Q: How does a small binder grip a helical surface where greasy patches lie among charged side chains? The target is a bacterial four-helix bundle protein, and the binder has 70 residues.

Target: MRPEVKVLRLKAKVEFEIEEPGKSFENLNVWKRSCRLAVSVYQALGNFPDRSLKDQMTRAVVSIASNIAEGHERNSPKDFIRFLRIAKGSTGELKTQLYIAQAIGYLGKEACDPLAQECREISAMIQGLIRSIPTDKPKASDKTHILQQL

Starting binder: SEEAARALEEFLEQLEETARRRKSPPSRLFRGFPAAVASSGGDPDEAFAKLDSIESEEDADRLVREARRS

In silico complex, binder last:
Amino acid sequence: MRPEVKVLRLKAKVEFEIEEPGKSFENLNVWKRSCRLAVSVYQALGNFPDRSLKDQMTRAVVSIASNIAEGHERNSPKDFIRFLRIAKGSTGELKTQLYIAQAIGYLGKEACDPLAQECREISAMIQGLIRSIPTDKPKASDKTHILQQL
Amino acid sequence: SEEAARALEEFLEQLEETARRRKSPPSRLFRGFPAAVASSGGDPDEAFAKLDSIESEEDADRLVREARRS
């Protein structure tokens, strides 16, 4: 399929999107890295001998990028965290699959190590994002006030 | 390189399938990478340069609007 035809199909799909208000810089940065990781993985797996393992690895890496982006659009902190946890789980899945591919001789160490390291870094960034999102818990001042009354 | 272009094409195909499976509009950031590719005419090096230039959601929105016009 020619790139122009694919580009036209993508444009048609984006035409119906609804705009959402402001987003954090850190979430944007981890999303960019996940997209670059995805292309790097597809490139590393070009003529990969095991179709089933390739399919699993490519689905895992796409899941990282897509769930970060979906969480970014959520208005609920609980939903945002849920999508980020799915993305983080996918980083672990992909890293494991990369090491399996290396162990069975289908992926060289020079290709595998940078990809596995990027999985670890993206996972840490996602965890940092999750920790930074406020939860629906009582304020510290409310708790302190109650204790002072006793 | 031709390898990078093929990798980009395969990733875009999987993004399309993921969006179709969800049966809901993709997020703004989810659309940003395809928009960067569309704005670059499918050239991987230019697509990543446009991706790196996104510093805010407004930048991503601008790329999507530009992709719709071209």

A: It has to cover those patches while leaving the charges with partners or with water. All structures and binding effects here are computed, not measured.

Q: The starting design is our baseline. Binder Leu29, in helix 2, rests against target Leu28, Trp31, Ala69 and His72. If we change leucine 29 to asparagine, do we lose affinity?

A: Yes, predicted affinity falls, and the baseline stays. No reliable pose emerges. Asparagine's amide may be a poor fit for this largely nonpolar spot.

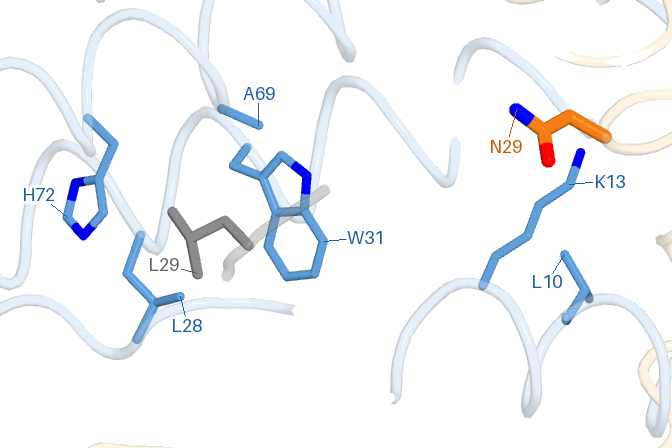
Leucine 29 to asparagine near target Leu28, Trp31, Ala69 and His72, with the old side chain gray, the new one orange and target residues blue. Throughout, dashed lines are the polar contacts of just the one model drawn; the discussion ignores those that don't recur across predictions.

Q: Binder Phe11, in helix 1, contacts target Cys35, Ala38, Val39, Tyr42 and Val62, while Pro26 has no regular partner. What is your best estimate for phenylalanine 11 to arginine with proline 26 to glycine?

A: Binding weakens, by this estimate, so both are dropped. The binder's placement becomes uncertain. Burying a charge in a hydrophobic patch is a plausible cause, though glycine could also loosen helix 2.

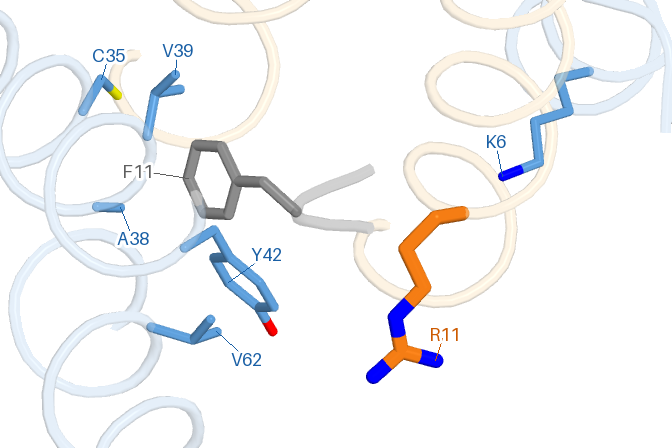
Phenylalanine 11 to arginine, overlaid on the earlier pose near target Cys35, Ala38, Val39, Tyr42 and Val62.

Q: Binder Asp52, in helix 4, has a salt bridge with target Arg36 and a backbone hydrogen bond with Lys32. What's aspartate 52 to asparagine likely to do to binding?

A: Likely diminish it, so aspartate stays. The model finds no convincing pose. Asparagine has a similar shape but no charge, which suggests that the charge matters beside these basic residues.

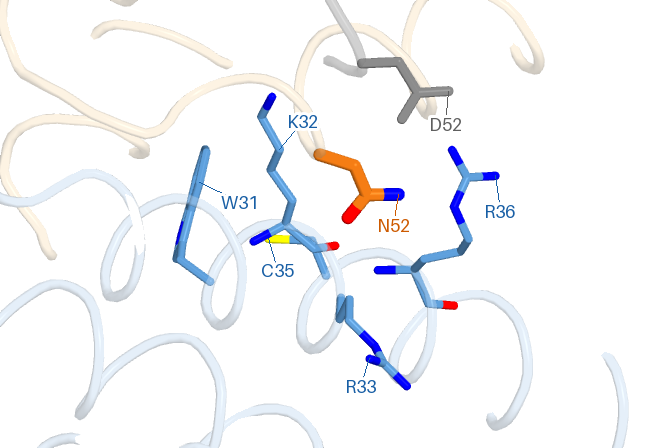
Aspartate 52 to asparagine, overlaid on the earlier pose near target Lys32 and Arg36.

Q: Binder Arg28, in helix 2, makes a backbone hydrogen bond with target Glu73. Does binding get worse or better with arginine 28 to valine?

A: Worse, the model predicts, with no dependable pose, so arginine stays. A backbone bond alone doesn't explain this. Valine may suit the helix less well, and it removes a positive charge near an acidic residue.

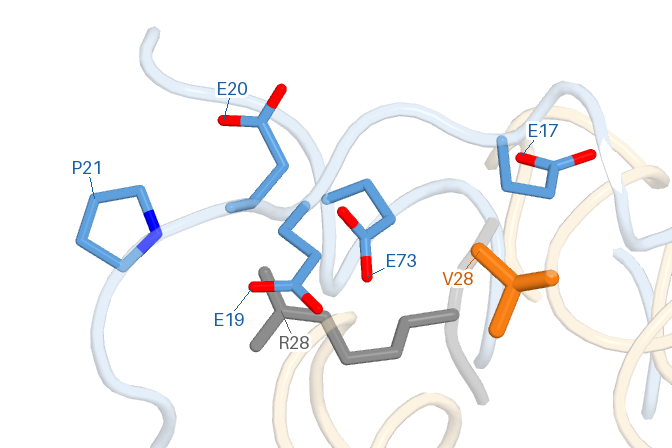
Arginine 28 to valine, overlaid on the earlier pose near target Glu73.

Q: Binder Glu3, early in helix 1, only grazes target Gln43. Does glutamate 3 to arginine cost affinity?

A: No, we gain predicted affinity, and this becomes the baseline. The binder shifts position, but arginine also just grazes Gln43, so the contacts offer no clear explanation.

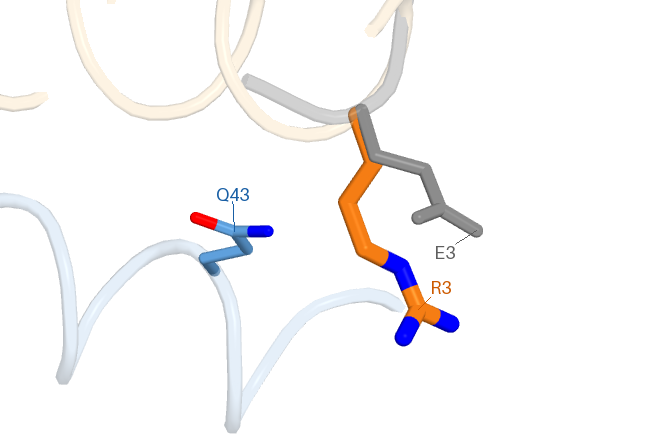
Glutamate 3 to arginine beside target Gln43.

Q: Binder Thr18, in helix 1, brushes target Val62 and Ser66, and Pro44, in helix 4, has no lasting contact. Would threonine 18 to glutamate with proline 44 to isoleucine strengthen, weaken or preserve binding?

A: Strengthen it, by this estimate, and both carry forward. Glu18 brushes the same residues, and Ile44 lightly touches target Arg36 and Val39. Binder Arg28 gains a salt bridge with target Glu73, while Phe11 trades target Val39 for Ala65. This resettling may help, but neither substitution can be credited alone.

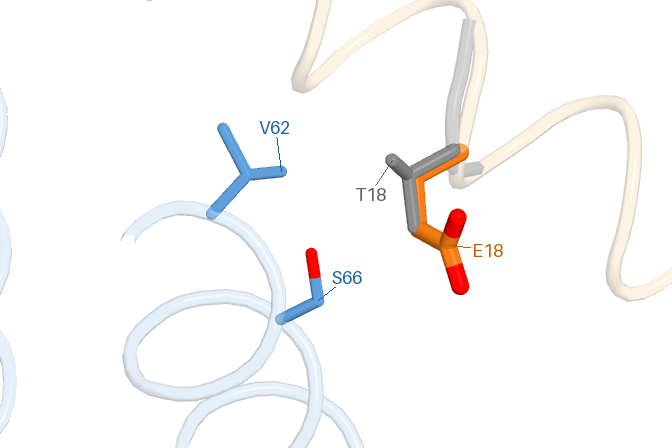
Threonine 18 to glutamate near target Val62 and Ser66.

Q: Binder Ser27, in helix 2, lies against target Glu73. What should we expect from serine 27 to glutamine?

A: Much weaker predicted binding, so the baseline holds. No trustworthy pose remains. Perhaps a longer side chain cannot fit where this helix approaches the target.

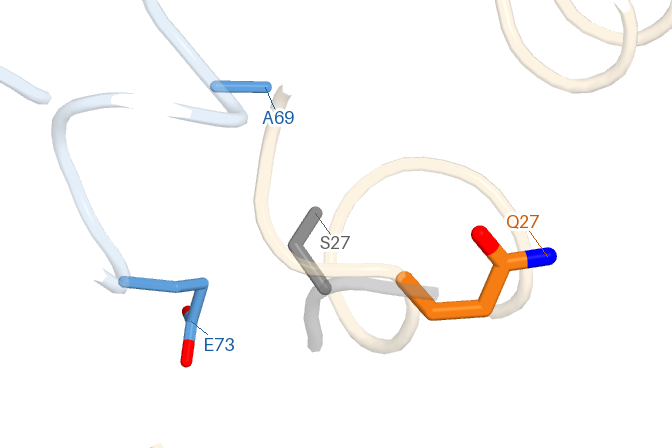
Serine 27 to glutamine, overlaid on the earlier pose near target Ala69 and Glu73.

Q: Binder Ser27 still meets target Glu73, and Asp52 now pairs with target Lys32. Is binding worse or better with serine 27 to tyrosine plus aspartate 52 to arginine?

A: Worse, most likely, and neither is kept. Tyr27 finds no stable partner, and Arg52 puts a positive charge near target Lys32. Repulsion would fit the earlier asparagine result, although the tyrosine may contribute too.

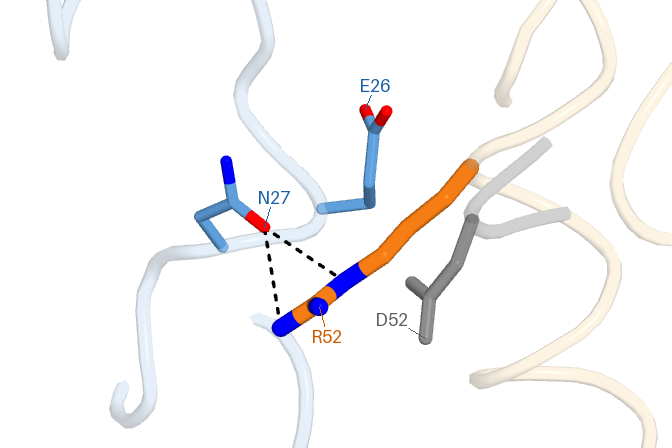
Aspartate 52 to arginine near target Glu26 and Asn27, with the old binder laid onto the new pose.

Q: Binder Pro26, in helix 2, still lacks a partner, and Asp45, in helix 4, forms a salt bridge with target Arg36. If we make proline 26 to phenylalanine and aspartate 45 to glutamate, do we lose affinity?

A: No, predicted affinity rises, and both join the baseline. Glu45 keeps the bridge, while Phe26 makes no consistent contact. Binder Arg22 gains a hydrogen bond to target Ser66, and Phe30 reaches target Glu70. The benefit may be indirect, and its source within the pair is unresolved.

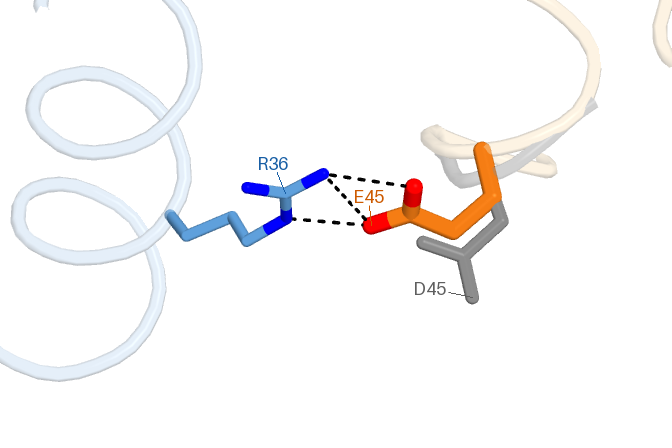
Aspartate 45 to glutamate beside target Arg36.

Q: Binder Phe30, in a loop, covers target Ser66, Ala69 and Glu70, and Ile44 now touches target Cys35. What is your estimate for phenylalanine 30 to histidine with isoleucine 44 to tyrosine?

A: Binding weakens sharply, by this estimate, and both are discarded. His30 loses Glu70, Tyr44 merely skims target Arg36, and binder Arg22 loses its hydrogen bond to Ser66. Either more polar side chain could be spoiling the packing.

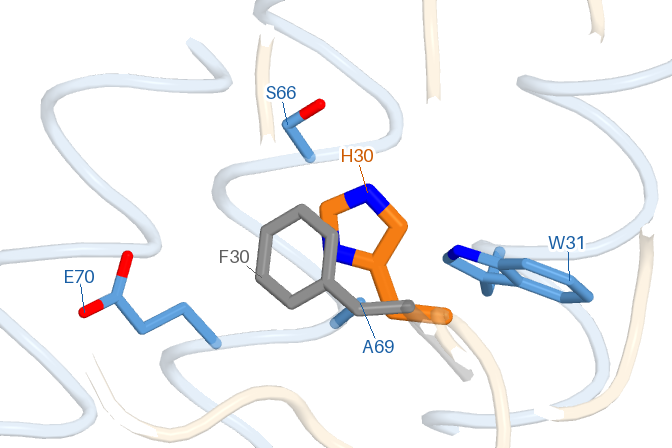
Phenylalanine 30 to histidine near target Trp31, Ser66, Ala69 and Glu70.

Q: Binder Ala7, in helix 1, nestles against target Tyr42 and Gln43. What's alanine 7 to isoleucine likely to do?

A: Likely diminish binding a great deal, so alanine stays. Isoleucine touches the same pair, but binder Phe11 loses target Ala65, and Phe30 loses target Glu70. The extra bulk may prop the helix away from the surface.

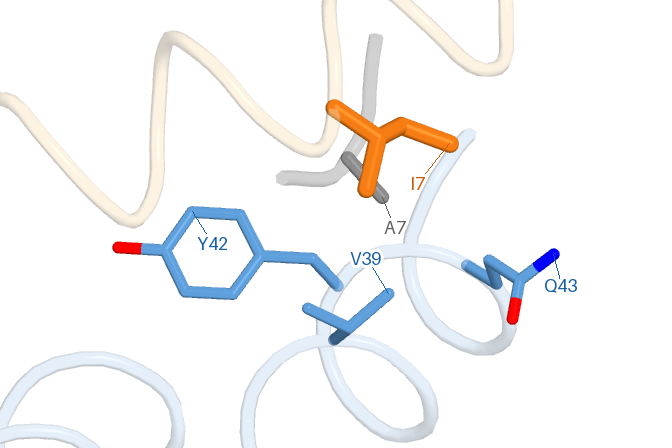
Alanine 7 to isoleucine near target Val39, Tyr42 and Gln43.

Q: Also in helix 1, binder Ala4 lightly touches target Val39 and Gln43, and Gln14 leans on target Val62. Is binding worse or better with alanine 4 to glutamate plus glutamine 14 to arginine?

A: Far worse, most likely, leaving the baseline unchanged. Glu4 contacts Gln43, and Arg14 keeps Val62 but sits near target Arg59. The binder moves, and its Leu29 loses target Ala69 and His72. Charge repulsion or crowding at position 4 could be responsible.

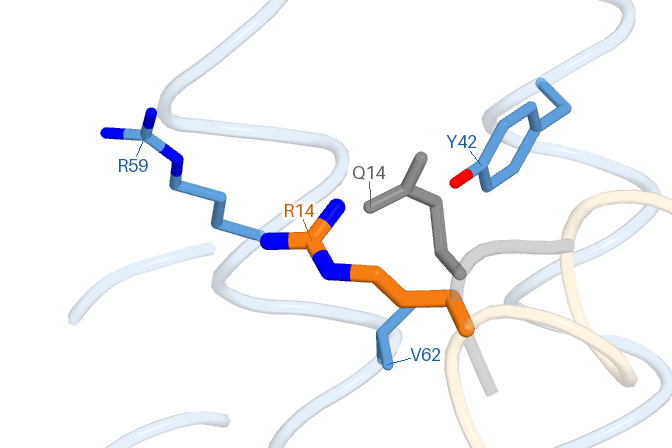
Glutamine 14 to arginine near target Tyr42, Arg59 and Val62.

Q: Binder Phe33, in helix 3, sits against target Trp31. Do we lose affinity with phenylalanine 33 to lysine?

A: Yes, predicted affinity falls steeply, so phenylalanine stays. The model cannot place the binder with confidence. A flexible, charged chain probably cannot replace a ring against tryptophan.

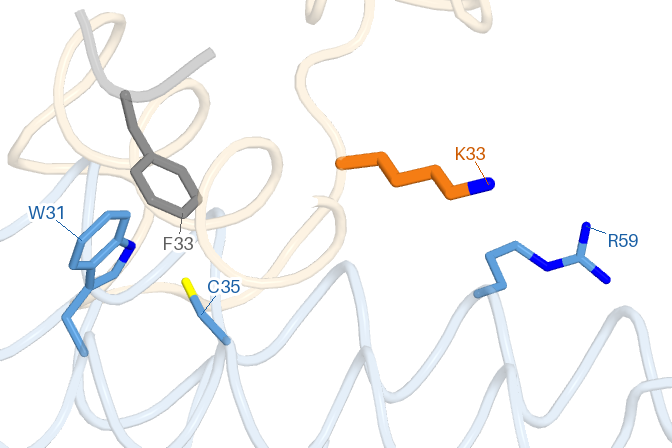
Phenylalanine 33 to lysine, overlaid on the earlier pose near target Trp31, Cys35 and Arg59.

Q: Binder Leu29 still contacts target Leu28, Trp31, Ala69 and His72. Would leucine 29 to serine strengthen, weaken or preserve binding?

A: Strengthen it, by this estimate, giving a new baseline. The pose shifts, and Ser29 hydrogen-bonds to target Glu73. Binder Phe26 now meets target Phe25 and Ser66, while Phe30 leaves Ser66 and Ala69. Polarity alone cannot explain the gain, given asparagine's result. Serine's small size may allow the rearrangement, and Phe26 was absent in that earlier trial.

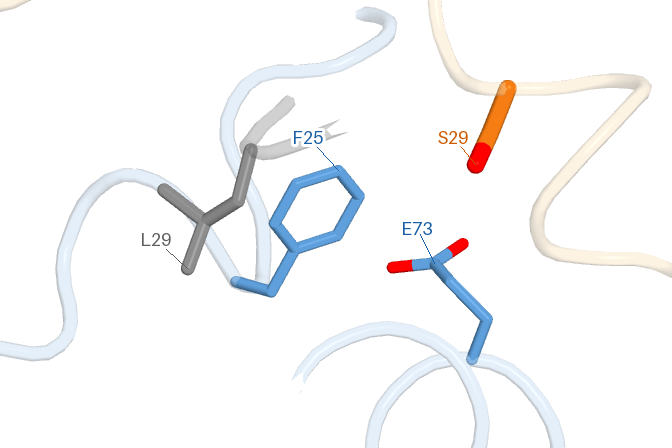
Leucine 29 to serine near target Phe25 and Glu73, with the old binder laid onto the new pose.

Q: Binder Phe33 remains against target Trp31. What's phenylalanine 33 to leucine likely to do?

A: Likely diminish binding greatly, so it isn't kept. Leucine still touches Trp31, but binder Arg22 loses packing against target Ser66 and Glu70, and Ile44 loses target Cys35. Together with the lysine result, this suggests that the ring's size and shape matter beyond simple greasiness.

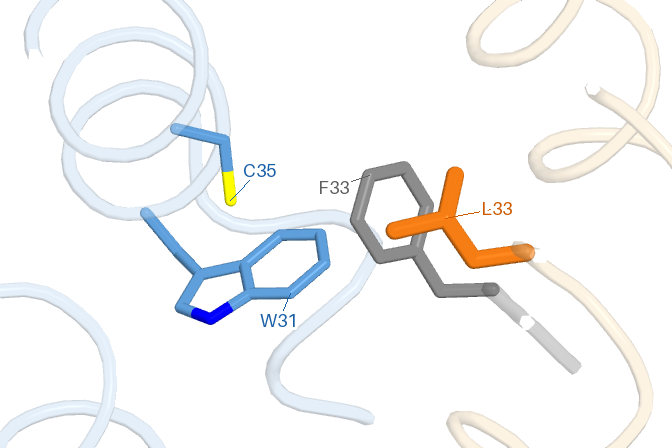
Phenylalanine 33 to leucine near target Trp31 and Cys35.

Q: Binder Asp52 still pairs with target Lys32, while Glu57, in helix 5, has no persistent contact. Does binding get worse or better with aspartate 52 to leucine plus glutamate 57 to leucine?

A: Much worse, the model predicts, and neither is adopted. No credible pose appears. Losing the salt bridge would fit the other variants at position 52, though Leu57 may share the blame.

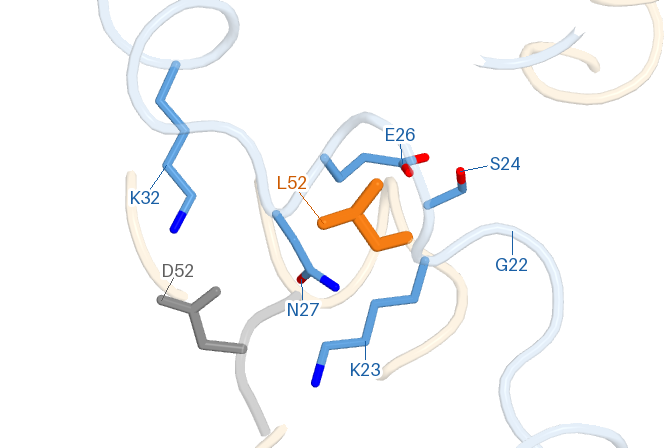
Aspartate 52 to leucine, overlaid on the earlier pose near target Lys23, Glu26 and Lys32.

Q: Which design comes out best?

A: The one carrying Arg3, Glu18, Phe26, Ser29, Ile44 and Glu45. Its predicted binding is far better than the starting design's, and its interface is modelled with confidence.

Final binder: SERAARALEEFLEQLEEEARRRKSPFSRSFRGFPAAVASSGGDIEEAFAKLDSIESEEDADRLVREARRS

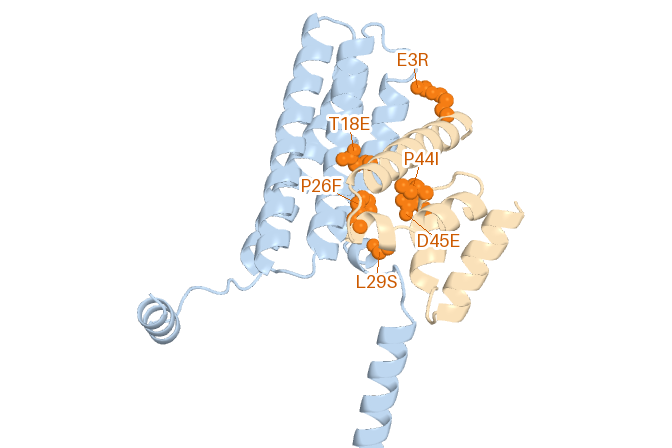
The final complex, with the target pale blue, the binder pale orange and side chains that differ from the start as orange spheres.

Q: So what does this target want from a binder?

A: The predictions favor aromatic anchors flanked by matched charges. Binder Phe11 covers target Cys35, Ala38, Tyr42 and Val62, and Phe33 meets Trp31. In the final pose, binder Phe26 spans target Phe25, Ser66, Ala69, Glu70 and Glu73, with Phe30 also against Phe25.

Around these, they favor acidic side chains at binder positions 45 and 52, facing target Arg36 and Lys32, and arginine at 22, facing Glu70. Arg3 ends up hydrogen-bonded to the backbone of target Gln43. Small residues suit binder positions 7, 27 and 29, with Ser29 bonding to target Glu73.

They argue against adding bulk at 7 or 27, putting valine at 28, replacing the ring at 33 or removing the negative charge at 52. Arginine at 11 or 14 is also suspect, though each appears only alongside another substitution.